Mutating a nanobody against an SMI1 / KNR4 family protein

The target is an SMI1 / KNR4 family protein from Methanobacterium, possibly a single domain of it. The site is largely acidic, spanning strands, helices and loops, with a nonpolar stretch near the C-terminus.

Target sequence: MKESYPDQFMVSYENKKKSYLFNLKWEDTHLVLKELSDDQPDMQENITPTASEWLDFWHRMDEIGIWDWYGEYIMTCSDACMEGDEWEIHILYGDVRIESYGANSYPSTFREFVKSLEELTGVVIEFIQED

Starting nanobody: QVKLEESGGGLVQAGRSLRLSCAASEHFSRFSVLGWFRQAPGKERESVAVINLSERDISYADSVKGRFTISRDNAKKTLYLQMNSLKPEDTAVYYCAALTVKNPDEWSWGQGTQVTVSS

Every complex here is a computer model, and every binding outcome is a prediction rather than a measurement. Numbering runs sequentially along each chain, not by an antibody scheme. Mutations are always in the nanobody, and each mutant is built on and compared with the baseline, the best design so far.

Mutant 1 combines R30Q in CDR1 with E55Q and R56K in CDR2. R30 forms a salt bridge with target E45 and lies against V123, while E55 pairs with target K115. R56 hydrogen-bonds to the target's F127 backbone and contacts I128. Predicted affinity decreases, and no reliable binding pose emerges. Glutamine is uncharged, so the loss of both salt bridges is a plausible cause.

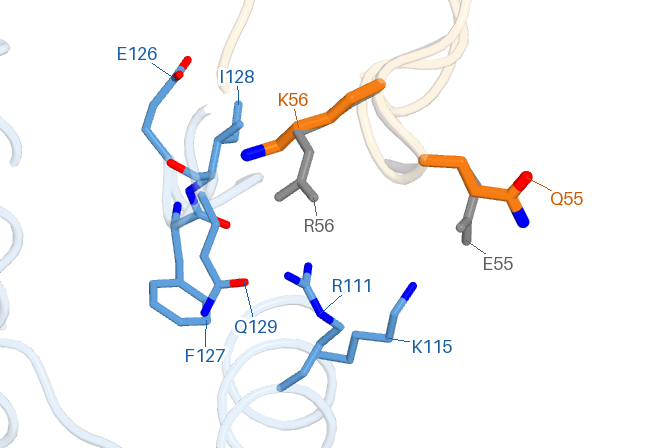
R56K and E55Q overlaid on the baseline pose near target K115, F127 and I128, with old side chains gray, new ones orange and target residues blue. The close-ups each come from a single predicted structure, whose polar contacts are dashed; some don't hold up in repeat predictions, and the text doesn't count them.

Mutant 2 carries S29Y, S54E and K102I. S29 hydrogen-bonds to target E35 and, backbone to backbone, to V124, which S54 only grazes. In CDR3, K102 pairs with target E53, hydrogen-bonds to the L120 backbone and rests on G122. The modelled interface deteriorates, leaving the nanobody's placement uncertain. Removing a positive charge and adding a negative one probably suits this acidic surface poorly.

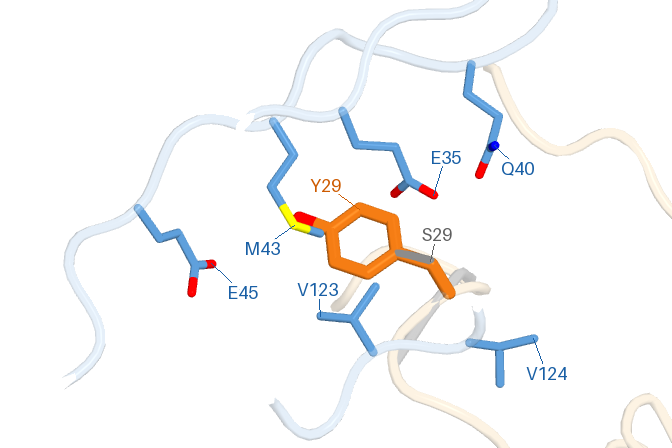
S29Y overlaid on the baseline pose near target E35, M43 and V124.

Mutant 3 introduces F28Q, R56W and V101N. F28 has no consistent target contact, R56 engages target F127 and I128, and V101 sits on target G122. Predicted affinity falls. With no dependable pose, the cause is unclear, though tryptophan may be too rigid to reproduce the arginine's backbone hydrogen bond.

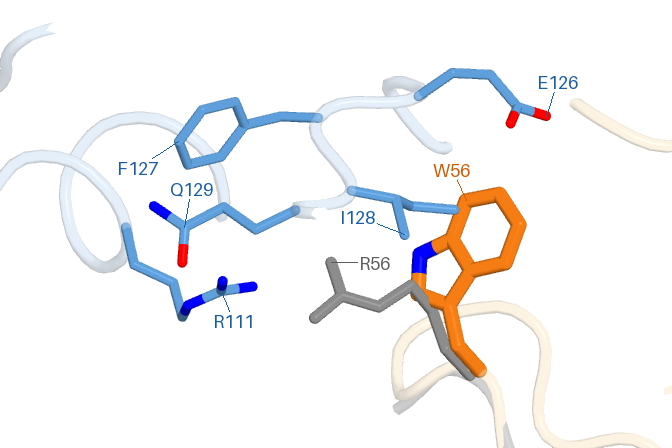
R56W overlaid on the baseline pose near target E126, F127 and I128.

Mutant 4 pairs F28L with R30G. F28 lacks a lasting partner, whereas R30 reaches target E45 and V123. Predicted affinity decreases, and the complex cannot be modelled with confidence. Glycine offers neither charge nor side-chain packing, and it may also loosen CDR1.

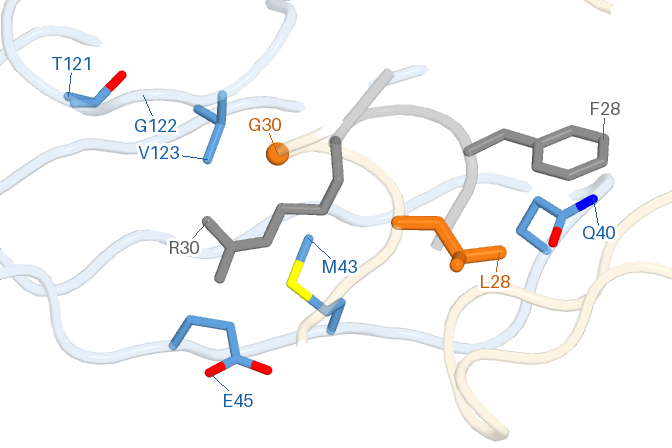
R30G and F28L beside target M43, E45 and V123.

Mutant 5 brings together S29R, L34I and S54Q. S29 hydrogen-bonds to target E35 and V124, L34 makes no regular target contact, and S54 brushes target V124. Predicted affinity rises sharply, and all three mutations enter the baseline. R29 keeps the backbone bond to target V124, forms a salt bridge with E35, packs against E35, Q40 and M43, and hydrogen-bonds to the P41 backbone. Q54 gains a hydrogen bond to target E118, while I34 remains uninvolved. The longer side chains seem to reach partners that serine cannot, although this mutant cannot apportion the credit.

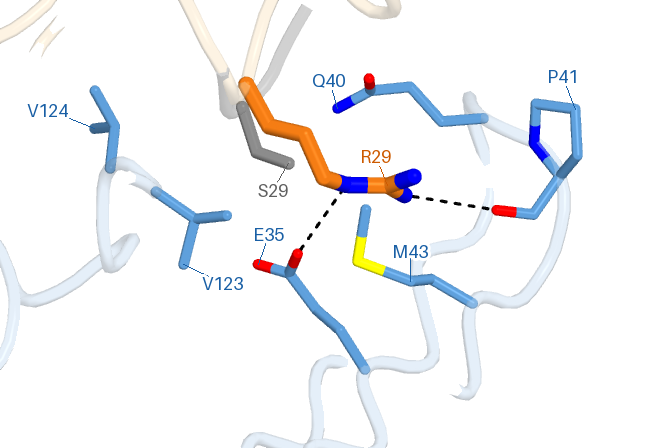
S29R among target E35, Q40, P41, M43 and V124.

Mutant 6 contains F28V, R29S and L53V. F28 and L53 only skim target Q40 and V124, respectively, while R29 engages target E35, Q40, P41, M43 and V124. The modelled interface deteriorates severely, with no trustworthy pose. Giving up the arginine's charge and reach is the likeliest explanation, though the two valines could alter the loops.

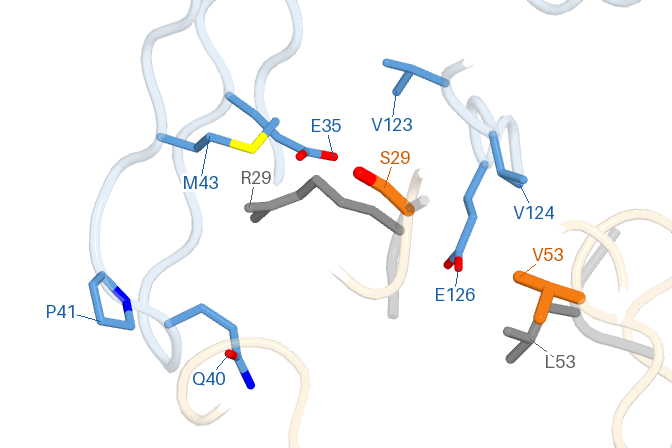
R29S and L53V near target E35, M43, V124 and E126.

Mutant 7 makes the mutations R29D and K102Y. Both original residues form salt bridges, R29 with target E35 and K102 with target E53. Predicted affinity falls steeply, and the nanobody finds no convincing position. Neither replacement can pair ionically with glutamate, and aspartate would be expected to repel target E35.

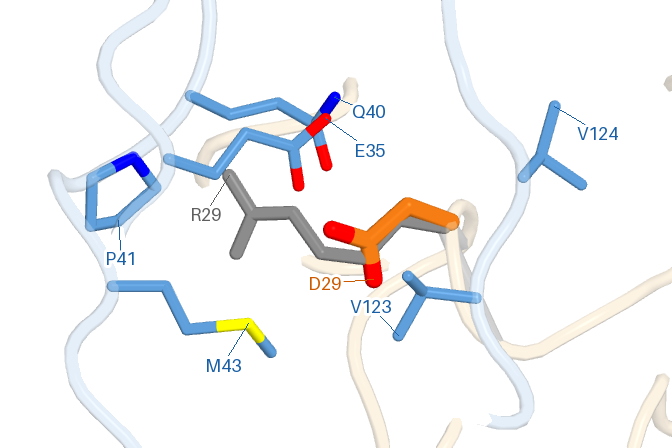
R29D overlaid on the baseline pose near target E35, Q40 and M43.

Mutant 8 combines R29L, Q54S and V101P. R29 pairs with target E35 and lies along Q40 and M43, Q54 hydrogen-bonds to target E118, and V101 rests on target E118 and G122. Predicted affinity decreases. L29 retains the packing and the backbone bond to target V124 and also touches E126, while P101 keeps the valine's contacts. However, the salt bridge and the hydrogen bonds to target P41 and E118 disappear. Modest extra packing by H27, R56 and K102 apparently cannot make up for these polar interactions.

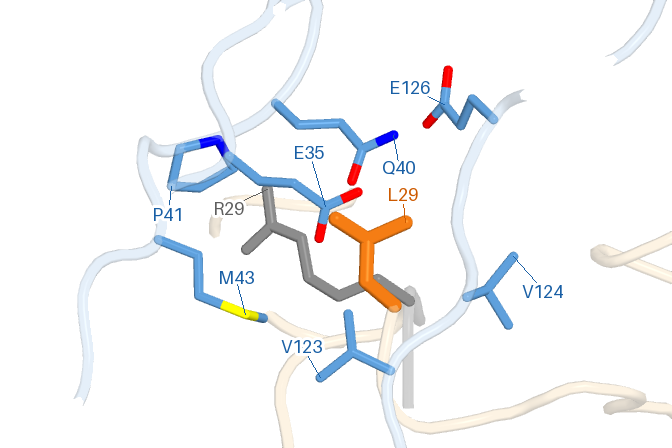
R29L beside target E35, Q40, M43 and E126.

Mutant 9 applies R29S and Q54S, restoring the starting residues while keeping I34. R29 occupies the target patch around E35 and M43, and Q54 bonds to target E118. Predicted affinity drops by a wide margin. S29 makes only its original hydrogen bonds, S54 just grazes target V124, and E55 loses its salt bridge with target K115. The earlier gain therefore seems to depend on R29, Q54 or both, rather than on I34 alone.

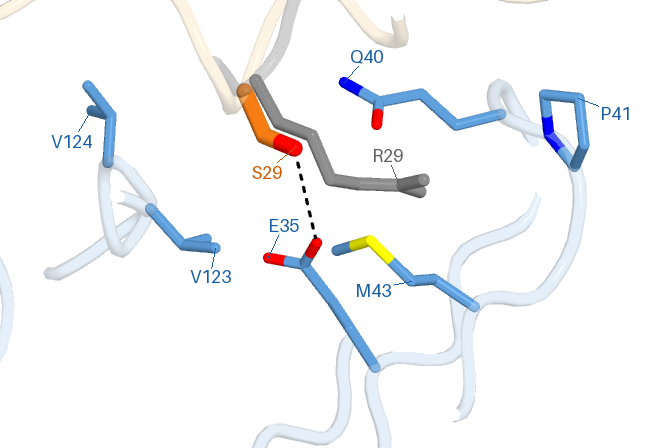
R29S near target E35, Q40, P41 and M43.

Mutant 10 changes CDR1 through H27F, R30N and F31M. H27 lies against target P41, R30 contacts target E45 and V123, and F31 lightly touches target V124. The modelled interface deteriorates. F27 and M31 preserve their predecessors' contacts, but N30 merely brushes target G122 and V123. R56 also leaves target I128, and V101 leaves E118. Asparagine, short and neutral, cannot replace the salt bridge, making it the leading suspect.

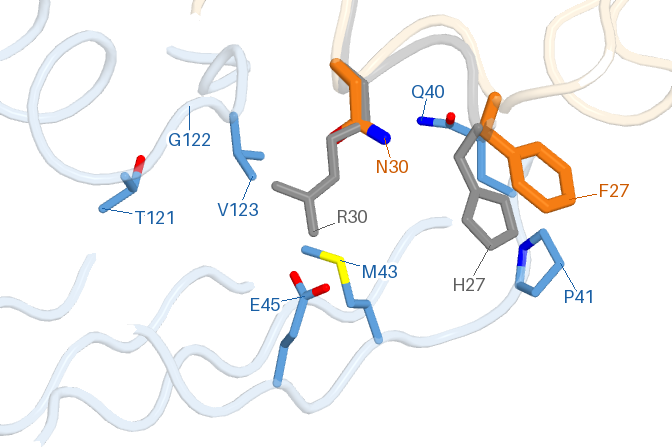
R30N and H27F near target P41, E45 and V123.

Mutant 11 carries F28Y, R30M and Q54Y. F28 skims target Q40, R30 pairs with target E45, and Q54 bonds to target E118. Predicted affinity falls. Y28 gains a hydrogen bond to target E35, and Y54 keeps the bond to E118 while packing on it and V124. M30, however, touches only target G122, and R29 trades target Q40, P41 and M43 for a salt bridge with E126. The missing E45 pairing and the displaced R29 probably outweigh what the tyrosines add.

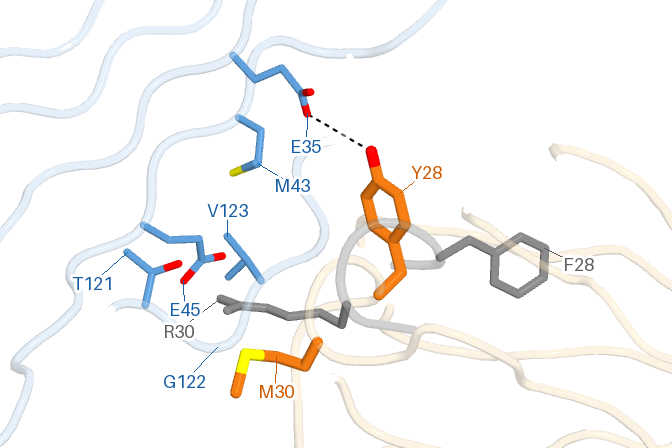
R30M and F28Y near target E35, E45 and G122.

Mutant 12 pairs R29S with Q54A. R29 has its network around target E35, and Q54 its hydrogen bond to target E118. Predicted affinity decreases greatly, and no pose is well supported. As in mutant 9, small side chains at both positions seem unable to span the distance to all their partners.

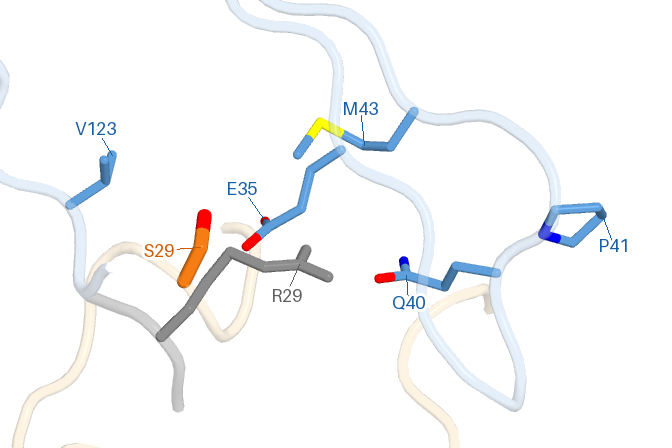
R29S near target E35, Q40 and M43.

Mutant 13 introduces R29V and F31L. R29 contacts target E35, Q40, P41, M43 and V124, the last of which F31 grazes. The modelled interface deteriorates. L31 behaves much like phenylalanine. V29 packs against target M43 and V123 and keeps the backbone bond to V124, but loses E35, Q40 and P41. E55 also parts from target K115. Valine appears to satisfy only the nonpolar part of this patch.

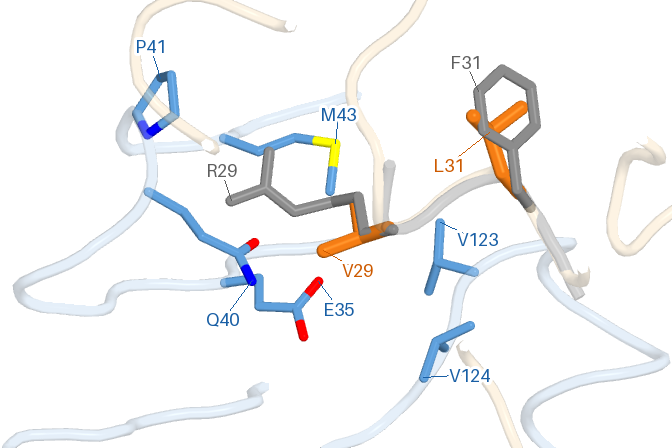
R29V and F31L beside target M43, V123 and V124.

Mutant 14 combines R29M, E55D and V101N. R29 and E55 pair with target E35 and K115, respectively, and V101 rests on target E118 and G122. Predicted affinity falls heavily, with the binding mode unresolved. Methionine is long but uncharged, aspartate may not reach the lysine, and asparagine makes a nonpolar contact polar, so any of them could contribute.

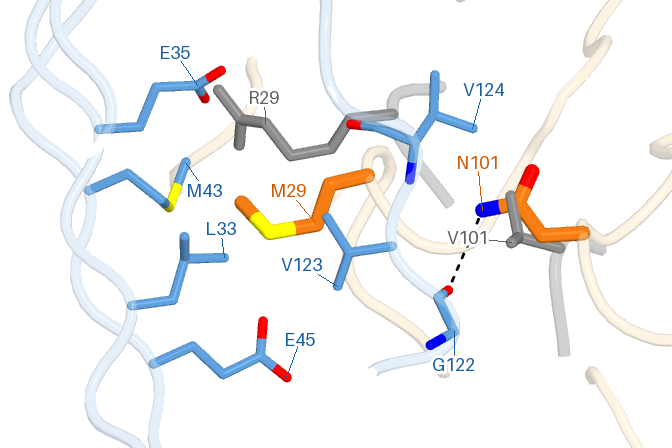
R29M and V101N near target E35, M43 and G122.

Mutant 15 contains R29Y, F31G and V101L. R29 holds the target's E35 patch, F31 brushes target V124, and V101 lies on target E118 and G122. The modelled interface deteriorates drastically, and no credible pose remains. Tyrosine cannot supply the salt bridge, and glycine may deprive CDR1 of internal support.

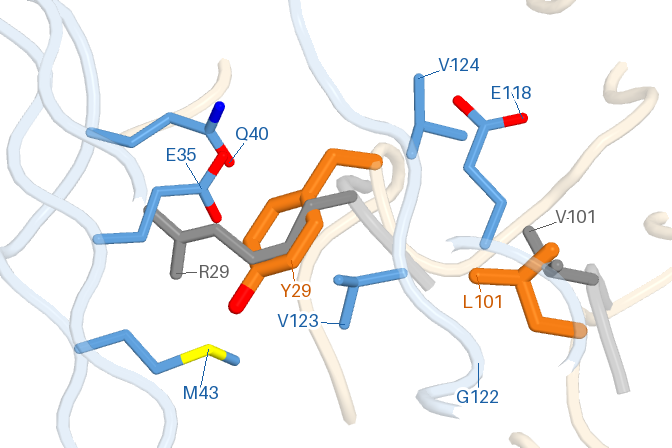
R29Y and V101L overlaid on the baseline pose near target E35, M43, E118 and G122.

Mutant 16 alters CDR2 with L53Q and R56E. L53 is in marginal contact with target V124, and R56 lies against target I128. Predicted affinity decreases. Q53 and its neighbour Q54 now pack on target V124, but E56 sits close to the like-charged target E126. R29 loses target Q40 and P41, and E55 loses K115. Repulsion may be nudging the nanobody enough to disturb these other contacts.

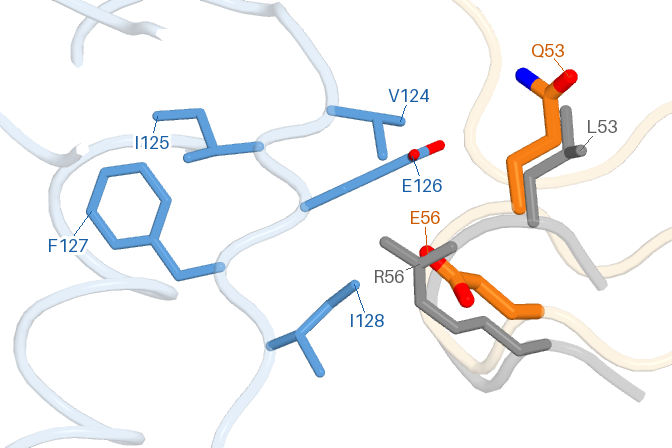
R56E and L53Q near target V124, E126 and I128.

Mutant 17 pairs H27W with P104R. H27 rests on target P41, and P104 in CDR3 has no persistent target contact. Predicted affinity increases, and both mutations join the baseline. W27 covers target Q40 as well as P41, R104 forms a salt bridge with target E119, and the R29 backbone gains a hydrogen bond to target Q40. A broader ring and an additional charge pair could each help, but their effects are not separated.

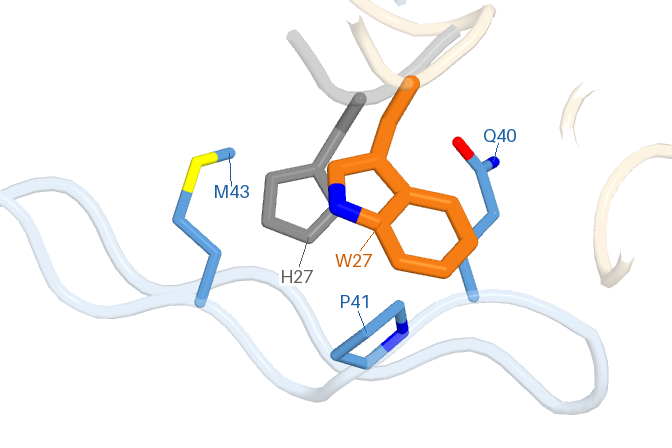
H27W beside target Q40, P41 and M43.

Mutant 17 is the best design overall, carrying H27W, S29R, L34I, S54Q and P104R. Its interface is modelled with confidence, and its predicted affinity is far above that of the starting nanobody.

Final nanobody: QVKLEESGGGLVQAGRSLRLSCAASEWFRRFSVIGWFRQAPGKERESVAVINLQERDISYADSVKGRFTISRDNAKKTLYLQMNSLKPEDTAVYYCAALTVKNRDEWSWGQGTQVTVSS

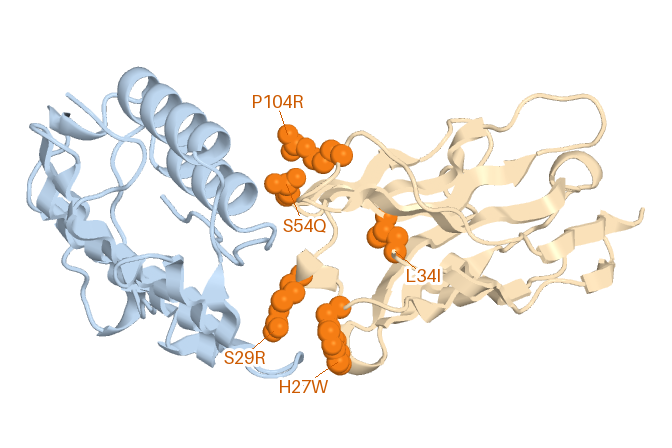
The final complex, with the target pale blue, the nanobody pale orange and the side chains that differ from the start as orange spheres.

Against this target, the predictions favor long, positively charged side chains facing its glutamates: nanobody R29 to target E35, R30 to E45, K102 to E53 and R104 to E119. Arginine suits position 29 especially, since it also packs against target Q40, M43 and V123 and hydrogen-bonds to the P41 backbone. In CDR2, the models favor a hydrogen-bond donor at 54 long enough to reach target E118, and glutamate at 55 opposite target K115.

Around these polar contacts, the preferred design places a large aromatic at 27 against target Q40 and P41, and a compact nonpolar residue at 101 over target G122. It also retains backbone hydrogen bonds from nanobody position 29 to target V124 and from framework A75 to target D39.

The predictions argue against removing the charge at 29, 30 or 102, shrinking 29 and 54 together, or placing acidic residues near target E35 or E126. Extra packing does not appear to compensate for a lost salt bridge. Because every mutant changes several residues, these preferences are inferred from combinations.